# A minibinder at the C-terminal tail of a putative acyltransferase

A tryptophan sits one residue from the end of this putative acyltransferase, flanked by a phenylalanine and a leucine. That greasy tail borders a site that also takes in a short strand and a helical stretch mixing leucines, alanines and glutamates. All structures and binding outcomes described here are computational predictions, not experimental measurements.

Target sequence: MSKEIYIRQYLQEDFERLCQIHDPARQEELDLANLSEAFIPLSIAADREGLFDYQILVAEMERFVVGFVAFTDDELAWLYVDREYSRYGIGTALVNVVLKLIDTNDRLEAKKSRESDSFWL

Starting minibinder, 88 residues: MKLSPEEIAERRKRLLERVESLVKSFSPEAFEKVKPVLELLVDFKYSDGANRLSFKYQFRKYREAMLVYFSDEQVEAIEELFYEAMEQ

The predicted pose of the binder on its target:
Amino acid sequence: MSKEIYIRQYLQEDFERLCQIHDPARQEELDLANLSEAFIPLSIAADREGLFDYQILVAEMERFVVGFVAFTDDELAWLYVDREYSRYGIGTALVNVVLKLIDTNDRLEAKKSRESDSFWL
Amino acid sequence: MKLSPEEIAERRKRLLERVESLVKSFSPEAFEKVKPVLELLVDFKYSDGANRLSFKYQFRKYREAMLVYFSDEQVEAIEELFYEAMEQ
Repeated sequence: MSKEIYIRQYLQEDFERLCQIHDPARQEELDLANLSEAFIPLSIAADREGLFDYQILVAEMERFVVGFVAFTDDELAWLYVDREYSRYGIGTALVNVVLKLIDTNDRLEAKKSRESDSFWL
Repeated sequence: MKLSPEEIAERRKRLLERVESLVKSFSPEAFEKVKPVLELLVDFKYSDGANRLSFKYQFRKYREAMLVYFSDEQVEAIEELFYEAMEQ
């Protein structure tokens, strides 16, 4: 079976899966910063931080949602990949689609991401 | 432009000193709480491929935690110090 990454717009039915992706990854990044107590699950953070005010794309592999990105024309705000899927370049794929979609100046276009997922995530 | 490991270490040290000095001037007590974040952000700044968009994303991840201790204006000043370093 193909291991291709398919990127599409968010659908409301994806939200529970986004929580499953976000919460473990967010916990880890806060732990690295010695801020473990600041963790808030996506089910709460989405309303507080206005997740649905952003444009949201999801990444699928074999029809399974494995990552997402939330962004505006000049901001990348959320970027998370399922920890079990960290080796497929999903984060980089999401960022590259965002860069094509946002209004970028020469600095952003000249710096189209070639970095690995470890750089973003 | 390929910096040697020694040049990177020196630039990292100088940026960290500047950022720590600024944050200590706001609050020495709060500095101790956010010091690990400052170190992570400096390390990211000197990672290969870092740019304004990717750094803004990394900074955003910790913005709410810094706002517990600092005003919006203070957090903006911290962020701007990193952007000045990127333009050198």

In the starting model, the binder's helix 3 lay along the target's L76 to L79 strand and reached its W120, while helix 2 touched the target's L35 and F119. Each candidate was made from the incumbent, the best design up to that point, and judged against it. Mutations always refer to the binder.

## The strand and the aromatic tail

The first candidate combined G49->A, at a loop glycine that grazed the target's E115 and F119, with Y57->F. The tyrosine had rested along target residues L76 to L79 and hydrogen-bonded to the L79 backbone. By the model, the candidate was far less likely to bind, and it could not be placed reliably on the target. Phenylalanine lacks the hydroxyl for that bond, but the added methyl in the loop may also have mattered.

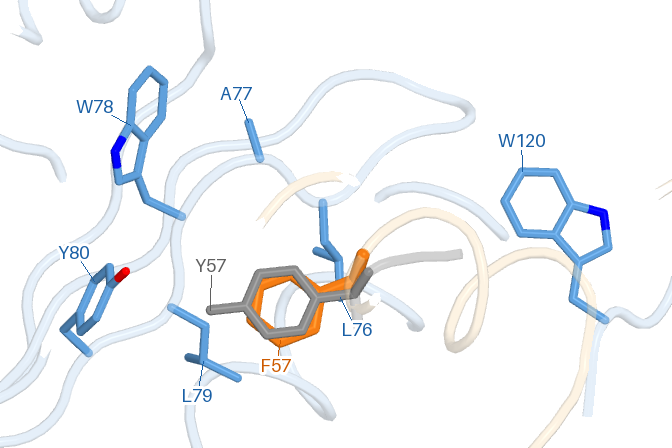
Y57->F beside the target's L76 to Y80 and W120, with the old side chain gray, the new one orange and target residues blue. Here and below, any dashes link polar atoms that lie close in one sampled model; the text follows the consensus of the predictions, so the two can differ.

F44->E replaced a helix 2 ring that leaned against the target's F119. This was expected to hurt badly, and no convincing complex emerged. A carboxylate is costly to strip of water and probably made a poor partner for an aromatic face.

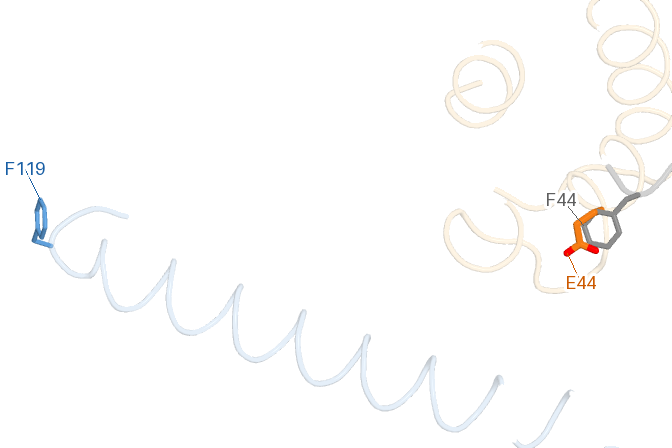
F44->E next to the target's F119.

Next came R14->I in helix 1 and V68->L in helix 3, where neither original residue held a steady contact with the target. The pair was expected to help and became the incumbent. The binder's I14 made no lasting contact, whereas its L68 reached the target's E37 and A38. The longer side chain plausibly closed a gap, though neither mutation was tried alone.

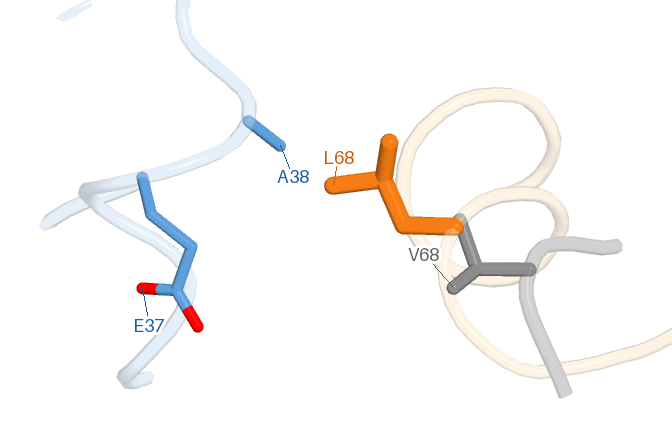
V68->L with the target's E37 and A38.

S47->A removed the hydroxyl from a loop serine that only brushed the target's F119. The model made this candidate much less likely to bind. The alanine had no steady partner, the binder's S54 slipped off the target's F119, and the binder's K33 lost a salt bridge to the target's E37. Such scattered losses suggest that the serine helped shape the loop.

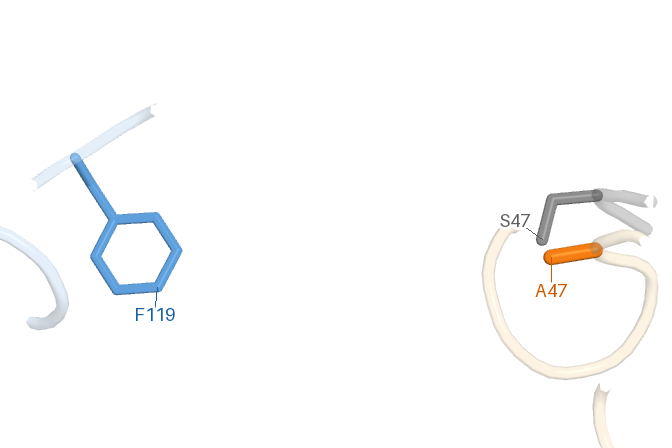
S47->A near the target's F119.

K61->H changed a well-connected residue of helix 3. The lysine lay against the target's E29 in a salt bridge, hydrogen-bonded to the backbone of the target's L121, and engaged the target's R26 through its own backbone. A large drop in the modelled likelihood of binding followed, with no dependable binding position. Histidine is shorter and mostly neutral, so it presumably offered neither the reach nor the charge.

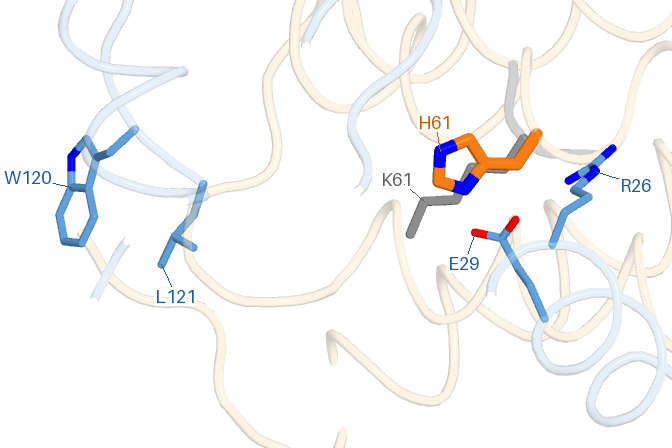
K61->H among the target's R26, E29, W120 and L121.

A50->I in the loop was paired with Q58->A in helix 3. Both old residues skimmed the target's F119, and the glutamine also skimmed its W120. Together the mutations were expected to do serious harm, and the model settled on no clear arrangement. A crowded loop or the loss of an amide that could bond to the tail's backbone might explain it.

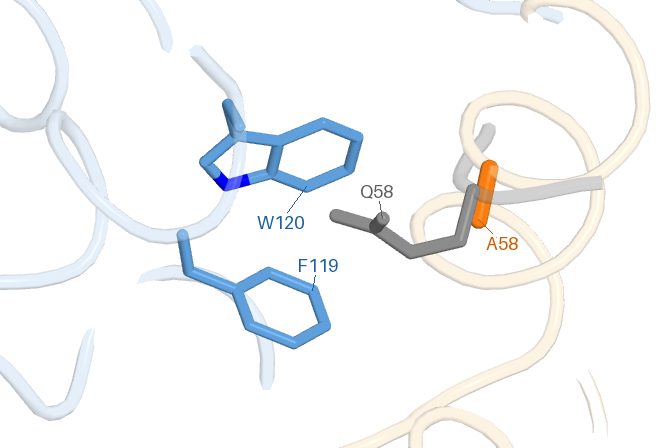
Q58->A beside the target's F119 and W120.

L53->F enlarged a helix 3 side chain that, in the incumbent, rested on the target's E75. The candidate was more likely to bind, by the model, and took over as incumbent. The ring nestled among the target's D74, E75, L76, L99, I102 and W120. Nearby, the binder's K56 gained a salt bridge to the target's E75, and its R60 a hydrogen bond to the target's Y54. Phenylalanine apparently filled a largely hydrophobic pocket that leucine had left open.

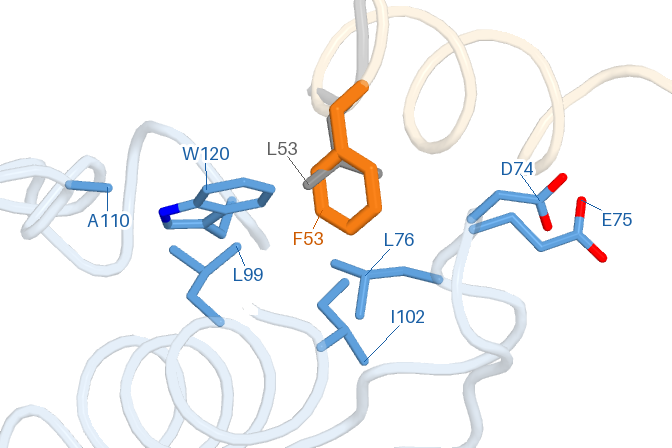
L53->F amid the target's D74, E75, L76, L99, I102, A110 and W120.

G49->V, at the glycine skirting the target's E115 and F119, came with S54->Y, at a serine tucked against the target's F119 and W120. The expected damage was large. The valine found no steady partner, and the tyrosine merely grazed the target's L76. Although the binder's P36 gained contact with the target's A33, its F44 and F53 parted from the target's F119 and W120, respectively. Added bulk at either position may have pushed the tail away.

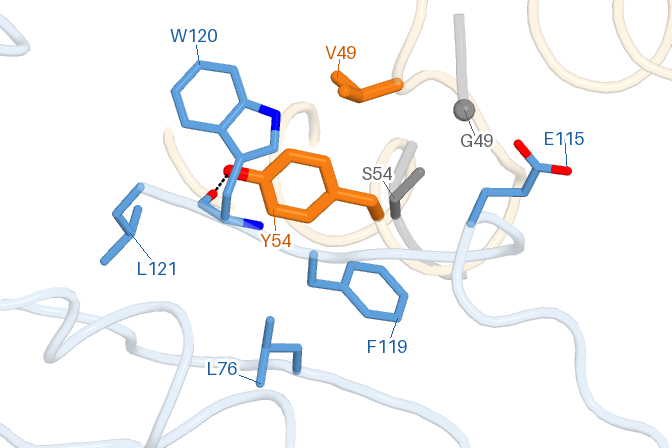
S54->Y and G49->V with the target's L76, E115, F119, W120 and L121.

## The helical flank and its glutamates

Two helix 2 mutations followed: V34->R, where the valine lightly touched the target's L35, and F44->Q, at the ring against the target's F119. This candidate was less likely to bind, by the model. The arginine formed a salt bridge with the target's E37, but the binder's K33 lost its own, and the glutamine held no steady contact. Helix 3 contacts also shifted, with the binder's Y57 trading the target's W78 for W120. The new contacts seemingly did not make up for the missing ring.

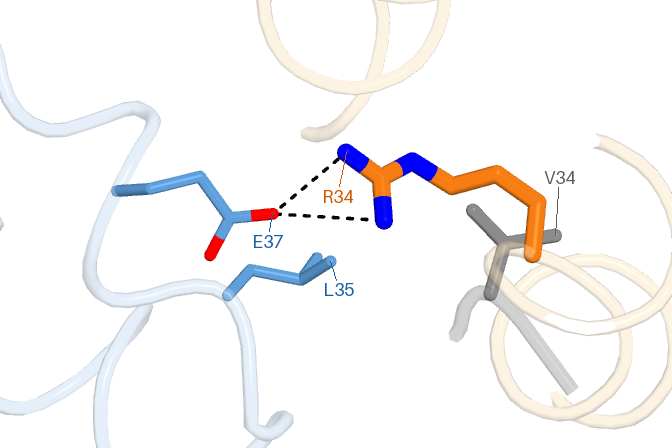
V34->R near the target's L35 and E37.

K61->A removed the lysine linking the target's E29 and L121, while Y69->L removed a tyrosine hydrogen-bonded to the target's E37. The model judged binding far less likely and gave no trustworthy placement. Neither new side chain can form such polar bonds. The earlier histidine result suggests that losing the lysine could have been enough.

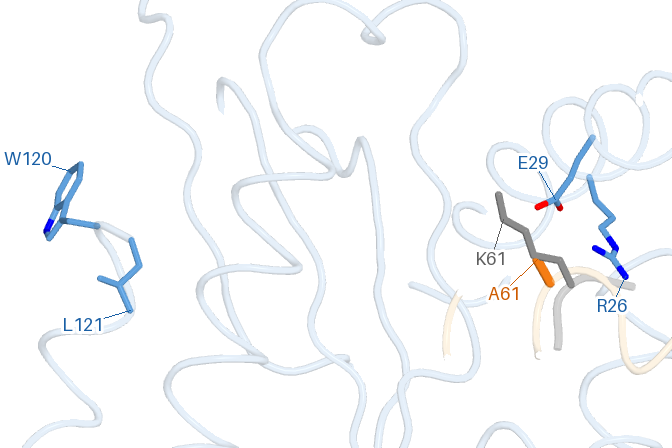
K61->A with the target's R26, E29, W120 and L121.

K33->N and Y69->H both altered partners of the target's E37. The lysine had a salt bridge to it and a hydrogen bond to the target's N34 backbone, and the tyrosine had its hydrogen bond. The combination was expected to hurt. Asparagine only brushed the target's N34 and L35, and histidine made just a glancing contact with E37. Both were probably too short to keep the original bonds.

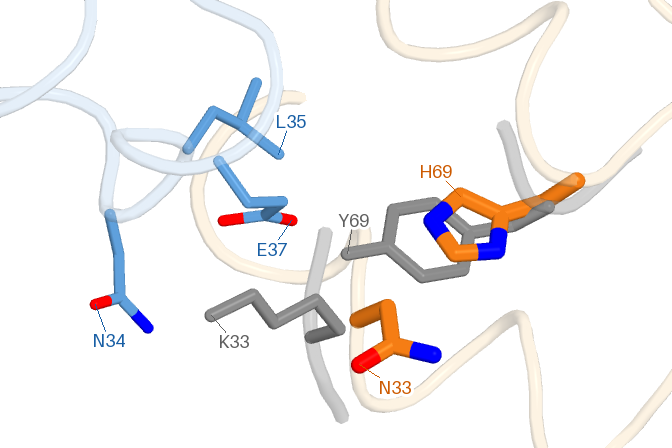
K33->N and Y69->H beside the target's N34, L35 and E37.

P36->T replaced a helix 2 proline that grazed the target's A33 and N34, and M66->F a helix 3 methionine with no steady target contact. Binding became more likely, by the model, making this the incumbent. The threonine settled against the target's A33, the binder's F66 stayed clear of the target, and its F53 picked up the target's A110. The binder's K33 lost both of its polar links, so these were evidently dispensable here. Removing proline may have relaxed the helix, although the phenylalanine could have contributed from within the fold.

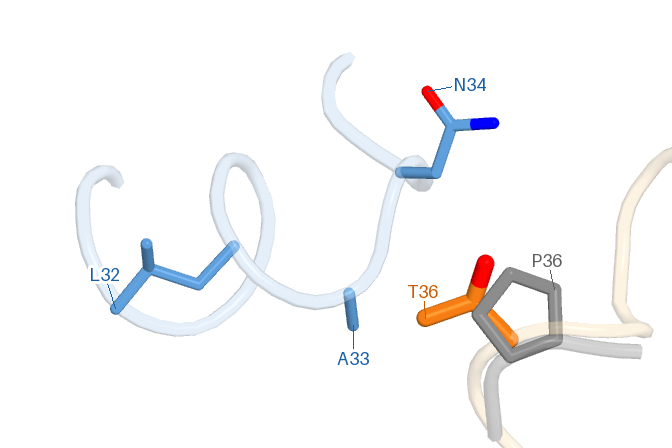
P36->T next to the target's L32, A33 and N34.

## The binder's loop and helices

D48->Y changed a loop aspartate that lay against the target's R114 in a salt bridge. With it came A65->L, at a helix 3 alanine just touching the target's L35 and A38. The two were expected to hurt greatly, and the complex had no reliable geometry. Either the lost charge pair or a leucine wedged into a tight space could have been responsible.

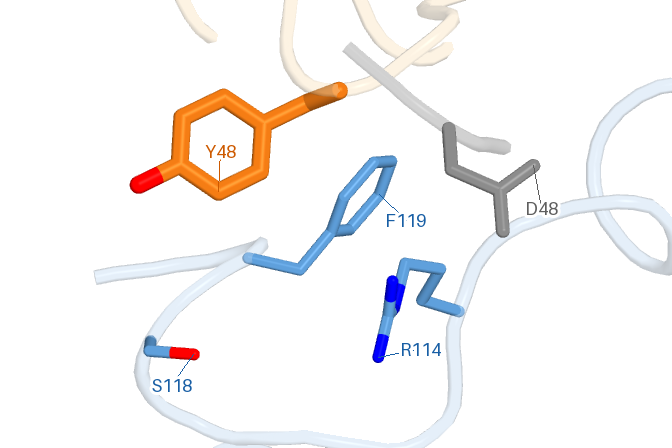
D48->Y, laid onto the earlier design's pose, with the target's R114, S118 and F119.

L40->T altered a helix 2 leucine resting on the target's A33, and G49->T the glycine now skimming the target's K112 to R114 and F119. The resulting candidate was much less likely to bind, by the model. Neither threonine kept a steady contact, and the binder's T36, F44 and F53 lost the target's A33, F119 and A110, respectively. The loop may need glycine's flexibility, but every replacement there came with a second mutation.

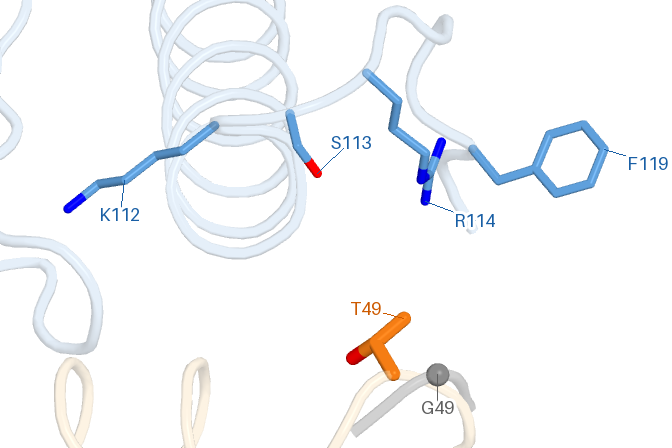
G49->T near the target's K112, S113, R114 and F119.

F44->D, on its own, again replaced the ring facing the target's F119. The expected harm was severe. Aspartate made no lasting contact, the binder's F53 lost the target's A110 and W120, and its S54 lost the target's F119. Taken with glutamate and glutamine, this suggests that the position needed a nonpolar surface to hold the tail in place.

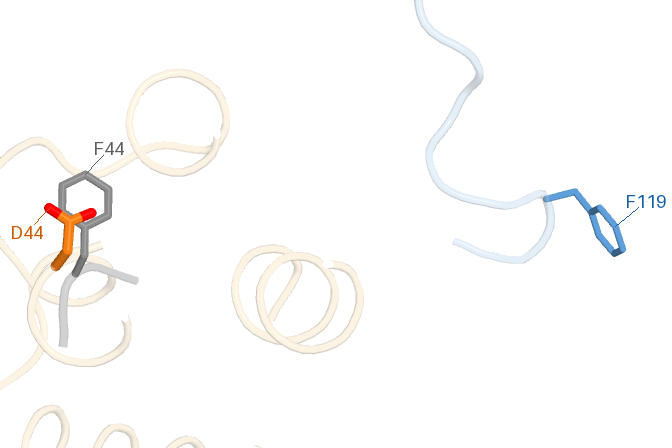
F44->D beside the target's F119.

S21->A changed a helix 1 serine with no steady target contact. The candidate was about as likely to bind as before, by the model, and the incumbent stayed. The alanine made no contact either, as would suit a position away from the interface.

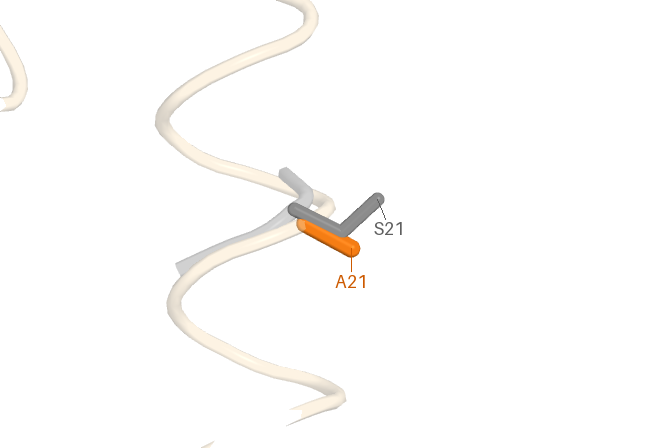
S21->A, with no target residue close enough to be drawn.

V37->A trimmed a helix 2 valine that pressed against the target's L35, and M86->L changed a helix 4 residue without a steady target contact. These mutations were expected to help and were carried forward. The alanine only grazed the target's A33 and L35, the leucine remained out of contact, and the binder's F53 exchanged the target's A110 for L108. A small reseating is possible, but the contacts do not clearly explain the gain.

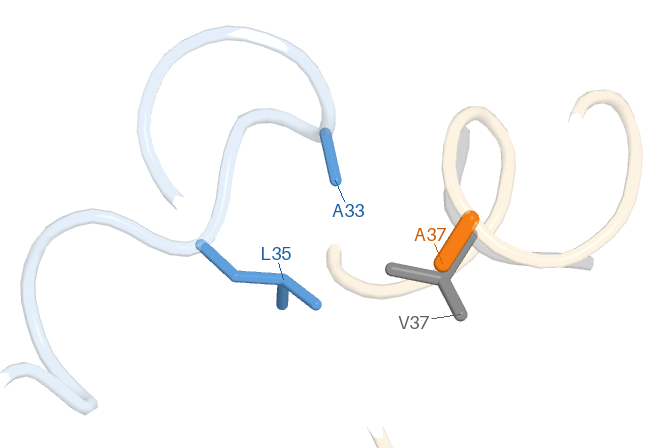
V37->A with the target's A33 and L35.

L40->V shortened the leucine on the target's A33, while Q58->F replaced a glutamine by then hydrogen-bonded to the backbone of the target's F119 and W120. By the model, binding was far less likely. Neither new residue held a steady contact. The binder's R60 gained a salt bridge to the target's E75, but its T36, F53 and S54 lost links to the target's N34, L108 and F119, respectively. Valine, like threonine, may have been too short, and phenylalanine, like alanine, has no side-chain amide to offer the tail.

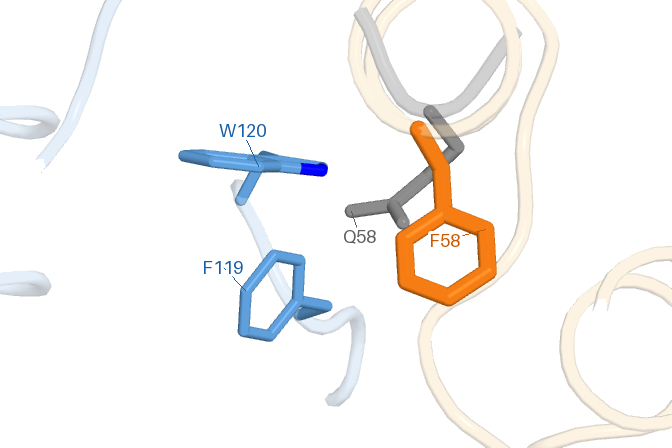
Q58->F beside the target's F119 and W120.

## What the target wants

The best design carried R14->I, P36->T, V37->A, L53->F, M66->F, V68->L and M86->L. By the model, it was far more likely to bind than the starting design, and its interface was predicted with confidence.

Final sequence: MKLSPEEIAERRKILLERVESLVKSFSPEAFEKVKTALELLVDFKYSDGANRFSFKYQFRKYREAFLLYFSDEQVEAIEELFYEALEQ

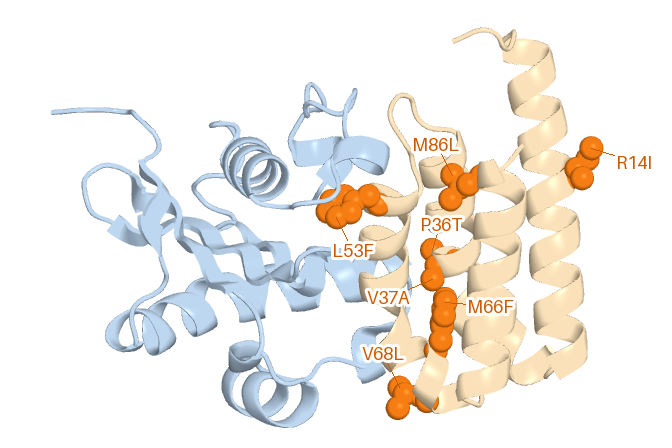
The whole final complex, with the target pale blue, the binder pale orange and side chains that differ from the start as orange spheres.

The predictions favor aromatic rings around the target's tail, with the binder's F53 in the pocket lined by the target's L76, L99, I102, L108 and W120, and the binder's F44 against the target's F119. They also favor a long, positive side chain at binder position 61 for the target's E29 and C-terminal backbone, and serine at binder position 47. Single mutations support each of these choices.

Paired mutations give less certain support to the binder's Y57 along the strand, Q58 at the tail's backbone and D48 near the target's R114. The same caution applies on the helical flank, where the model preferred the binder's T36 and L40 against the target's A33, its L68 against A38 and its Y69 bonded to E37.

The predictions argue against polar or acidic residues at binder position 44 and against shortening the lysine at 61. More tentatively, they warn against extra bulk at the binder's G49, A50, S54 and A65, where small residues appeared to let the two surfaces sit close together.